The target is gamma-glutamylcyclotransferase from Campylobacterota.

Target sequence: MRKEYLFVYGTLKRDFNHPMHKILEKYALFAGEGFVYGKLYKISWYPGLKLSLHKKDKVYGEVYLLKNPKKVFEILDRYEECSKRFSVKEYKRVKIYISTPRIKLKGWIYKYIKKTSANLRINSGVF

Starting antibody Fv, numbered sequentially along each chain: VH: QVQLVQSGAEVKKPGASVKVSCKASGYTQTFFYMHWVRQAPGQGLEWIGKIFFENGSTHFNQKFEDRATLTVDRSTSTVYMELSSLRSEDTAVYYCAKEENGALAYWGQGTTVTVSS VL: DIQMTQSPSSLSASVGDRVTITCRTSGNVNNLVAWYQQKPGKAPKLLIYNAKNLQDAVPSRFSGSGSGTDYTLTISSLQPEDFATYYCQHGRRRPYTFGGGTKVEIK

Folding the sequences together gives this model.
């Protein structure tokens, strides 16, 4: 069986305690801390990530090993679409390299696909 | 190899503040949490909060949020915990601990804080 | 808050005995359970992380098991250096609470 990983950097993190985190409780295992190369922005009460090729740009988050990837993505993909005003898609799920303390691994993230403003950047890379 | 060395014992009066330091060495990368845990005499372990070493982001046990402050000085590899408005029930050994894999893998030696009138 | 109910609070055992300590959680902690050993006057030492993974340099007589809300630390053959107090801790969400401890004493 192929291992599938999800990187979360915003409201799905364990300490944020958003109700949708219950999907990760049921269908995933926490696999540690990590980061991806990107810029983090405040969108509203939730953040958005833009990928970056610059090694100085880091977004920190949590890595989850998915026990049931199809179920998780069925729910989370719908959540990312249905919870937005005007039925406008704001996120796209992509597979990228995630840096962890021990290894790099290939896993999924929800990157923000709308325009962002530099003055809304979260420079710490931590939501 | 990771080592955490804490500042020495403190004796304080009620209402005072205490600041405990924790100097880290032997780590290879900076994206980790440092936690603070205390143990009152004859009691179990109580989680206080954590700080992200790389950028100083903090998270607290709500019980301590109004009185605890965590800071990091990356130039000296030192994390600080300050607890204000001390009471006798704050008498405890205070530990710093470095997280790995979601658990507290490395611990400081502890700092005894005694609060007495 | 997620509570960690650890049992027993103390036990007496002989060298060579199999020792079992349990933690029950008030909510699902998704295998984010750690076990620590503490000797008097010393800091805790990590034994097990993620419910069943042995920390580096910890003897193989220590093992962890469980899932959901029920977790167990087992010492397969107790050694003289294993007389200590043992704590479980969850890492699911803050506060990351500890169990009340289990003191393992010589019989």

All structures and outcomes here come from prediction, not measurement, and real binding may differ.

## Leucine in CDR-L3

Light-chain Y96 hydrogen-bonds to the target's D15. What happens with Y96->L?

The mutant ranks far lower, and the starting design remains the template, the base for further substitutions. With no reliable pose, new contacts cannot be read. Leucine is shorter and nonpolar, so it may leave both a gap and an unsatisfied carboxylate.

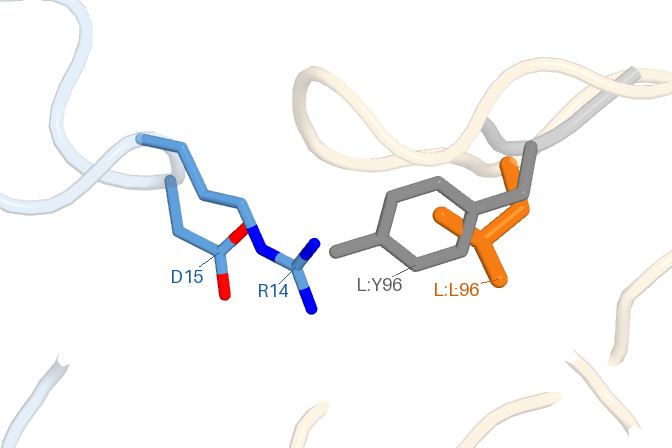
Light-chain Y96->L near target R14 and D15, with the old side chain gray, the new one orange and target residues blue. These views use one predicted model apiece and draw its polar contacts as dashes; a bond that most other predictions lack is treated as absent in the text.

## An isomer in CDR-L1

Light-chain L32 rests against the target's F30. Does L32->I, which only moves a branch, matter?

The modelled interface improves, and this mutant becomes the template. Isoleucine still meets F30, while heavy-chain E100 and light-chain D56 gain salt bridges to target R102. The new shape may subtly shift how the antibody sits.

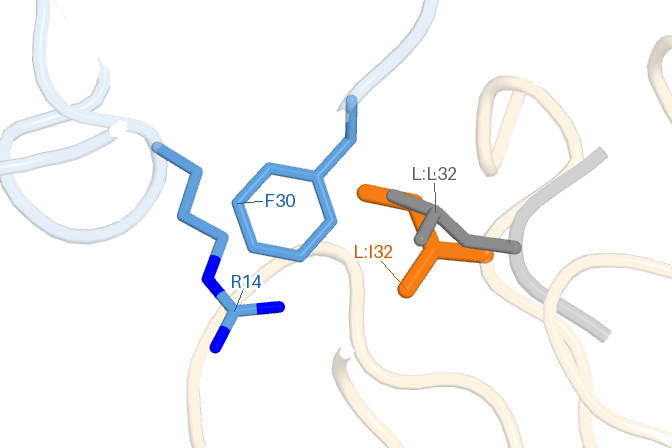
Light-chain L32->I with target R14 and F30.

## Methionine, leucine and threonine

Heavy-chain F52 lies against target Y60 and V126, light-chain R93 against N17, and light-chain Y96 bonds to D15. How do F52->M, R93->L and Y96->T fare together?

They rank lower. L93 still reaches N17, but M52 only grazes target E33, and T96 has no stable partner. Either lost aromatic ring could be responsible.

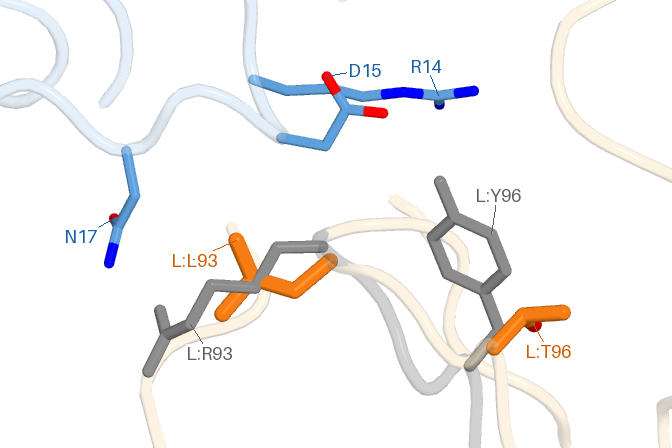
Light-chain R93->L and Y96->T with target R14, D15 and N17.

## An acid in CDR-H2

Heavy-chain N55 hydrogen-bonds to the backbone of target S124. What does the similarly shaped N55->D do?

The modelled interface deteriorates sharply, leaving no trustworthy pose. A negative charge may be unwelcome so near the target's backbone and the binder's own heavy-chain E54.

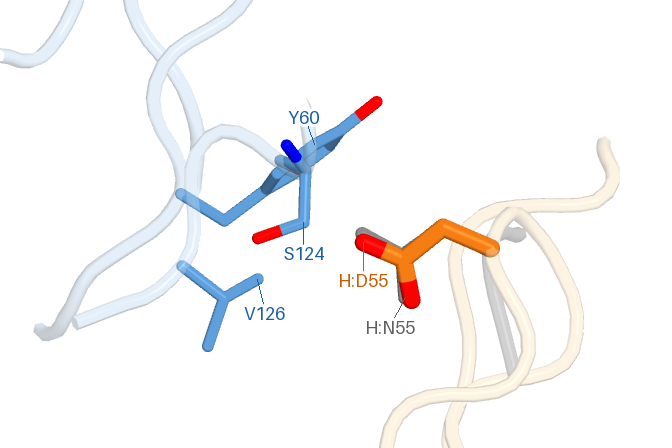
Heavy-chain N55->D, laid onto the earlier design's pose, with target Y60, S124 and V126.

## Alanine and isoleucine

With heavy-chain N55 bonded to target S124 and light-chain R93 touching target N17, what follows from N55->A plus R93->I?

This mutant ranks higher and takes over as the template. A55 brushes S124 and V126, and I93 keeps the N17 contact. Heavy-chain F31 gains target E33, while heavy-chain E100 loses its salt bridge. Neither substitution can be credited alone, but the S124 hydrogen bond appears dispensable, pointing to charge as aspartate's problem.

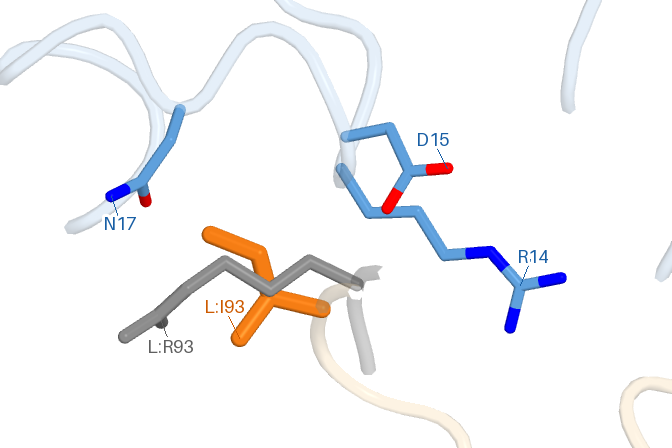
Light-chain R93->I with target R14, D15 and N17.

## Leucine and aspartate

Heavy-chain F52 covers target Y60 and V126, and light-chain Y96 bonds to target D15. What about F52->L with Y96->D?

The pair ranks much lower. L52 holds Y60 but loses V126, D96 finds no lasting contact, and heavy-chain K50 loses its salt bridge to D15. Placing an acid near D15 plausibly causes repulsion, though the leucine may share the blame.

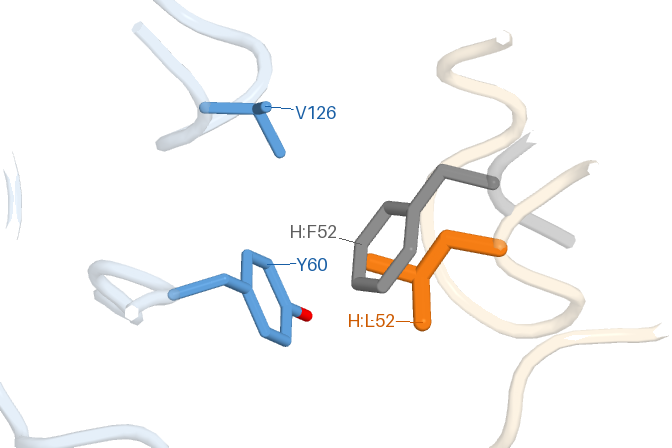
Heavy-chain F52->L with target Y60 and V126.

## Proline and tryptophan

Heavy-chain E54 leans on and hydrogen-bonds to target Y60, while light-chain Y96 bonds to target D15. Where do E54->P and Y96->W leave the design?

Its rank is essentially unchanged, so the template stays. P54 still lies against Y60, and W96 skims target R14. Neither hydrogen bond seems indispensable here, and tryptophan's bulk may compensate in a way leucine's could not.

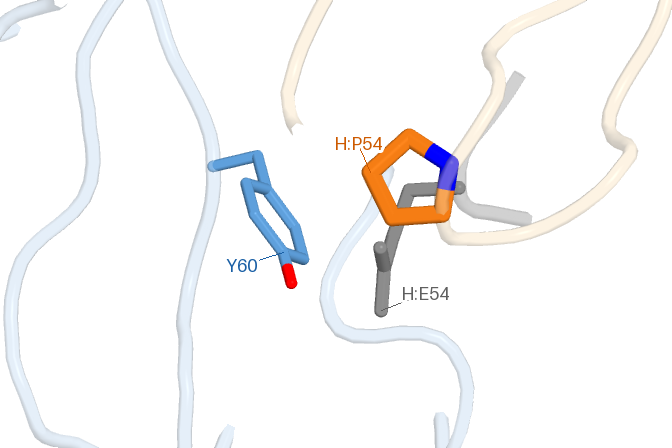
Heavy-chain E54->P with target Y60.

## Phenylalanine and glutamine

Light-chain N30 touches target E25 and bonds to the backbone of A28. Light-chain R94 lies along target D15 and bonds to it through its own backbone. How do N30->F and R94->Q affect this?

The modelled interface deteriorates markedly. F30 on the light chain keeps only E25, and Q94 keeps only the backbone bond. A crowded ring or the loss of positive charge near D15 could each explain it.

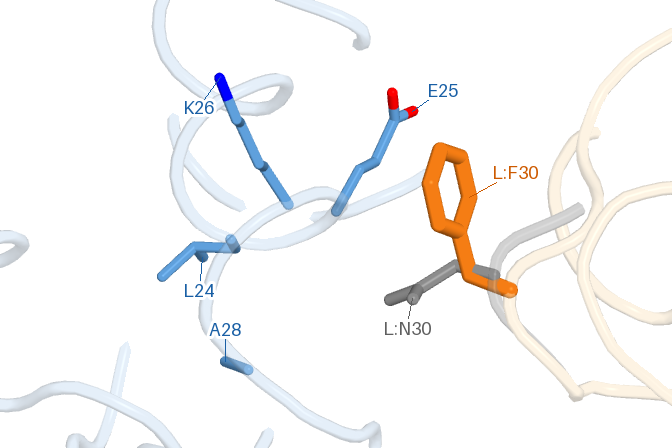
Light-chain N30->F with target L24, E25, K26 and A28.

## Tyrosine in CDR-L3

Light-chain R92 forms a salt bridge with target E25 and hydrogen-bonds to N17 and the backbone of R14. What does R92->Y bring?

A far lower rank. Tyrosine nestles against target R14, H21 and E25, with hydrogen bonds to H21 and, through its backbone, R14. Yet the salt bridge and N17 bond vanish, as does light-chain N50's bond to the backbone of target F30. Extra packing apparently cannot replace arginine's charge and reach.

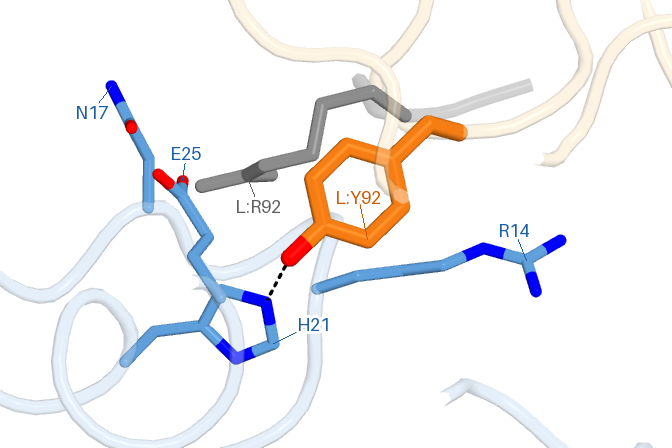
Light-chain R92->Y with target R14, N17, H21 and E25.

## Added bulk in CDR-L3

The backbone of light-chain G91 bonds to target R14, and light-chain Y96 bonds to target D15. What if G91->L accompanies Y96->W?

The mutant ranks lower. L91 keeps the backbone bond and W96 presses on D15, but heavy-chain K50 loses its salt bridge and heavy-chain F31 slips off target E33 and G34. Since tryptophan was tolerated earlier, crowding from leucine is the likelier cause.

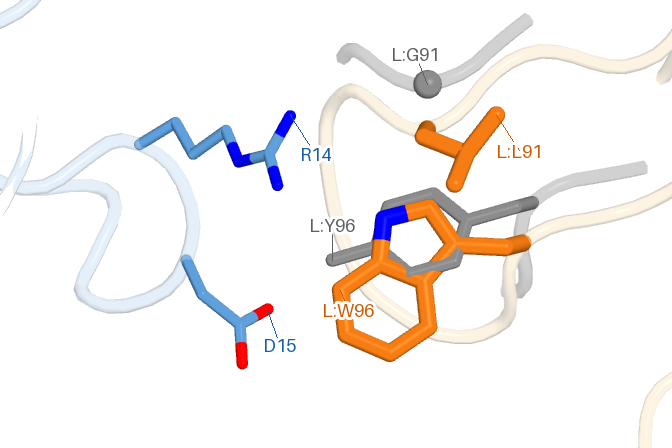
Light-chain G91->L and Y96->W with target R14 and D15.

## Lysine, valine and arginine

Heavy-chain F53 has no persistent target contact, heavy-chain N101 only skims target F30, A31 and G32, and light-chain I93 touches target N17. What comes of F53->K, N101->V and I93->R?

The modelled interface improves, making this the new template. V101 settles onto A31 and G32, K53 has no steady partner, and the restored R93 still meets N17. Heavy-chain A55 and H59 now rest on target V126 and D15, respectively. Valine plausibly suits the small, nonpolar strand residues, but its contribution is not isolated.

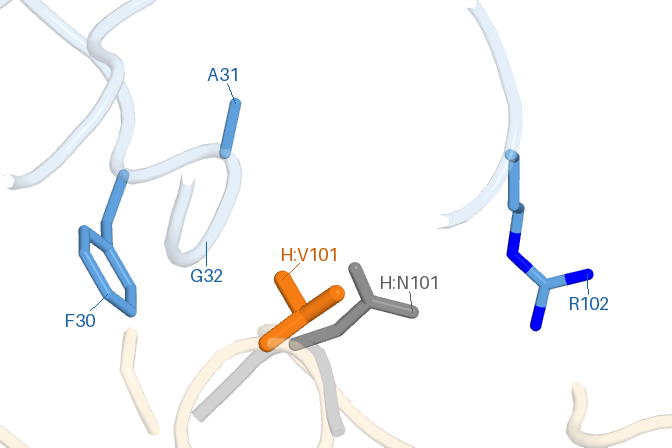
Heavy-chain N101->V with target F30, A31, G32 and R102.

## Arginines in the light chain

Light-chain N28 is at the fringe of target E25, and light-chain Y96 bonds to target D15. How do N28->R and Y96->R compare with the template?

They rank about level and are not kept. R28 remains peripheral. R96 forms a salt bridge with D15 but also approaches the target's positive R14, so attraction and repulsion may cancel.

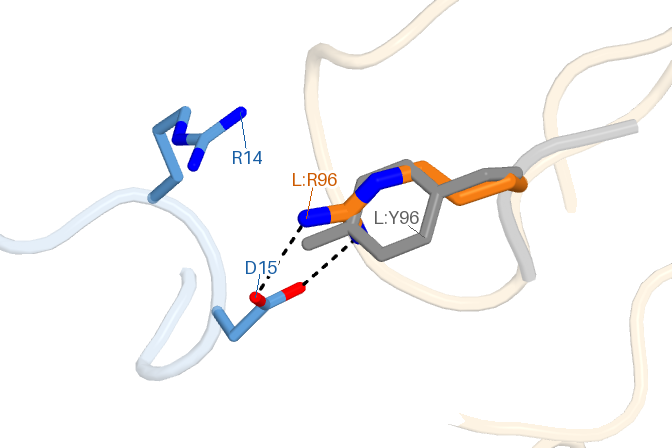
Light-chain Y96->R with target R14 and D15.

## Isoleucine in CDR-H1

Heavy-chain Y33 sits against target E33. What is the effect of Y33->I?

The modelled interface deteriorates. Isoleucine still touches E33, but heavy-chain F52 and E54 lose their packing with target Y60, and heavy-chain H59 leaves D15. The tyrosine ring may help position the neighbouring CDR-H2 loop.

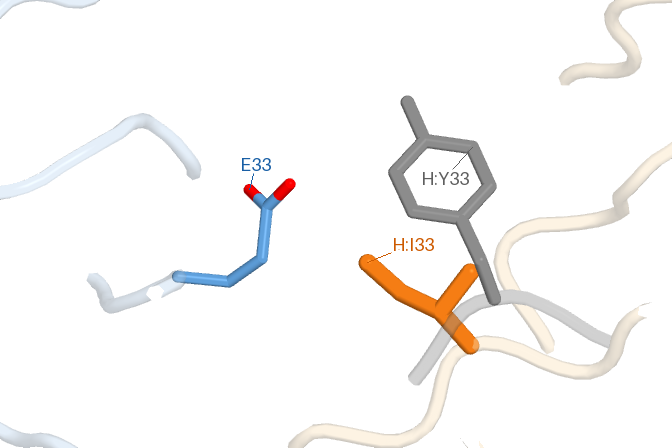
Heavy-chain Y33->I with target E33.

## Lysines and a glycine

Heavy-chain F31 spans target E33, G34, F35, Y60, T100 and P101. Heavy-chain E99 pairs with target R14, though near the like-charged E33, and light-chain R94 lies along target D15. What do F31->K, E99->G and R94->K do?

The mutant ranks far below the template. K31 retains only Y60 and approaches the target's positive K58, G99 loses the salt bridge, and K94 keeps just its backbone bond. Losing the broad aromatic contact probably matters, but the effects cannot be separated.

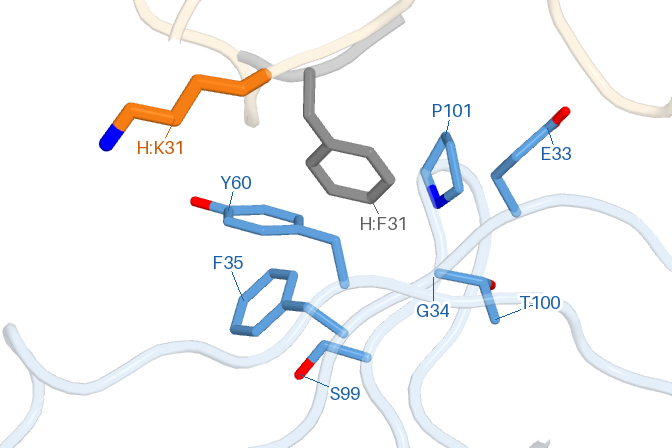
Heavy-chain F31->K with target E33, G34, F35, Y60, S99, T100 and P101.

## Asparagine and glycine

Heavy-chain E54 rests on target Y60, and light-chain N30 contacts target E25 and the backbone of A28. What changes with E54->N and N30->G?

The rank hardly moves, and the template is retained. N54 adds a hydrogen bond to Y60, while G30 loses the A28 bond and only brushes E25. These changes may offset each other, or both may be minor.

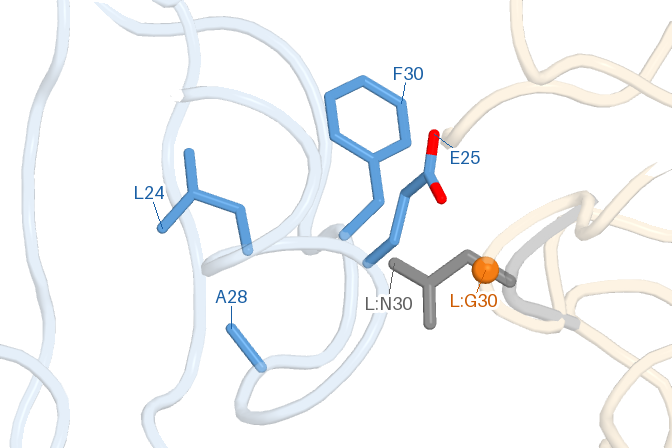
Light-chain N30->G with target L24, E25, A28 and F30.

## Tyrosine in CDR-H2

Heavy-chain A55 tucks against target V126. How does the larger A55->Y fare?

It ranks lower. Tyrosine meets target Y60 and S124 instead, while heavy-chain E54 comes off Y60 and heavy-chain H59 off D15. The ring seems to displace its neighbours, suggesting that this position suits something small and uncharged.

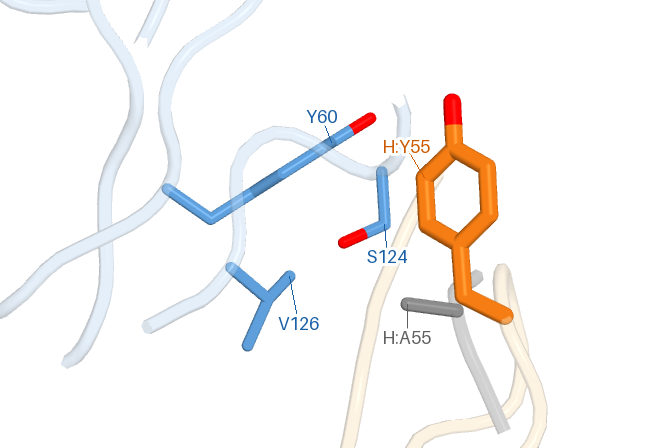
Heavy-chain A55->Y with target Y60, S124 and V126.

## Lysine, valine and phenylalanine

On the light chain, N28 grazes target E25, I32 meets target F30, and Y96 bonds to target D15. What results from N28->K, I32->V and Y96->F?

The modelled interface deteriorates. K28 and V32 keep similar contacts, but F96, lacking the hydroxyl, scarcely reaches D15. Heavy-chain K50 and H59 also lose D15, although light-chain R94 gains a salt bridge to it. The missing hydroxyl may unsettle this cluster, and the smaller valine may contribute.

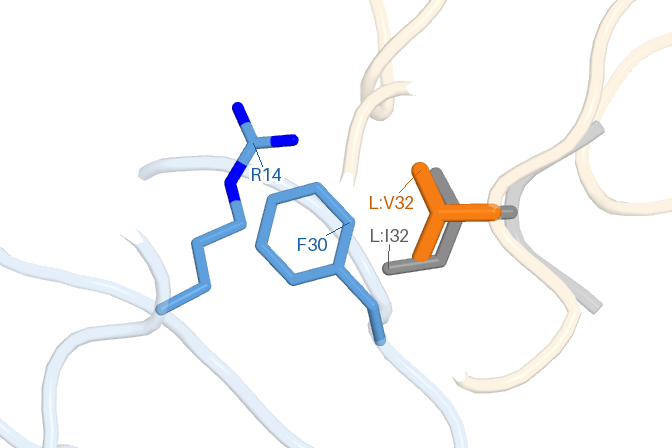
Light-chain I32->V with target R14 and F30.

## What the target wants

The best design ranks far higher than the start and has a confidently predicted interface. It carries light-chain L32->I and heavy-chain F53->K, N55->A and N101->V.

Its sequence: VH: QVQLVQSGAEVKKPGASVKVSCKASGYTQTFFYMHWVRQAPGQGLEWIGKIFKEAGSTHFNQKFEDRATLTVDRSTSTVYMELSSLRSEDTAVYYCAKEEVGALAYWGQGTTVTVSS VL: DIQMTQSPSSLSASVGDRVTITCRTSGNVNNIVAWYQQKPGKAPKLLIYNAKNLQDAVPSRFSGSGSGTDYTLTISSLQPEDFATYYCQHGRRRPYTFGGGTKVEIK

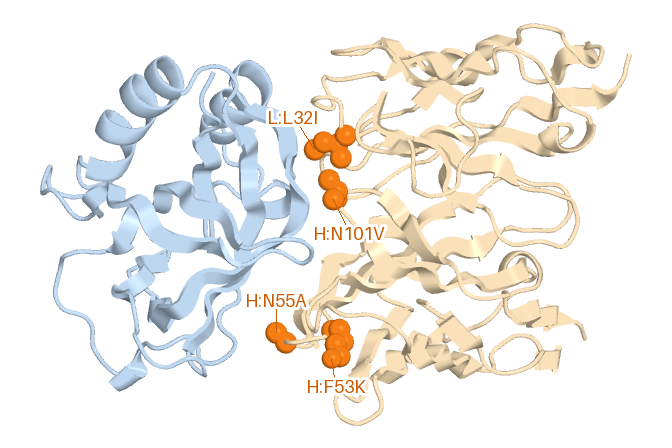
The whole final complex, with the target pale blue, the binder pale orange and side chains that differ from the start as orange spheres.

The predictions favor complementary charges around the target's R14, D15 and E25: heavy-chain E99 for R14, heavy-chain K50 and light-chain R94 near D15, and especially light-chain R92 for E25. Light-chain 96 seems to need a large side chain able to donate a hydrogen bond. Tyrosine serves, and tryptophan and arginine each held level in one combination.

Along the target's strands and the loops beside them, the predictions favor aromatic rings at heavy-chain 31, 33 and 52, covering E33 to F35, Y60 and V126. Compact nonpolar residues fill out the surface: light-chain I32 against F30, heavy-chain V101 against A31 and G32, and heavy-chain A55 against V126. Heavy-chain 54 and light-chain 28 and 93 appear more forgiving.

The clearest things to avoid, each tested alone, are aspartate or tyrosine at heavy-chain 55, isoleucine at heavy-chain 33, tyrosine at light-chain 92 and leucine at light-chain 96. Mutants with several substitutions also caution against bulk at light-chain 30 or 91 and an acid facing the target's D15.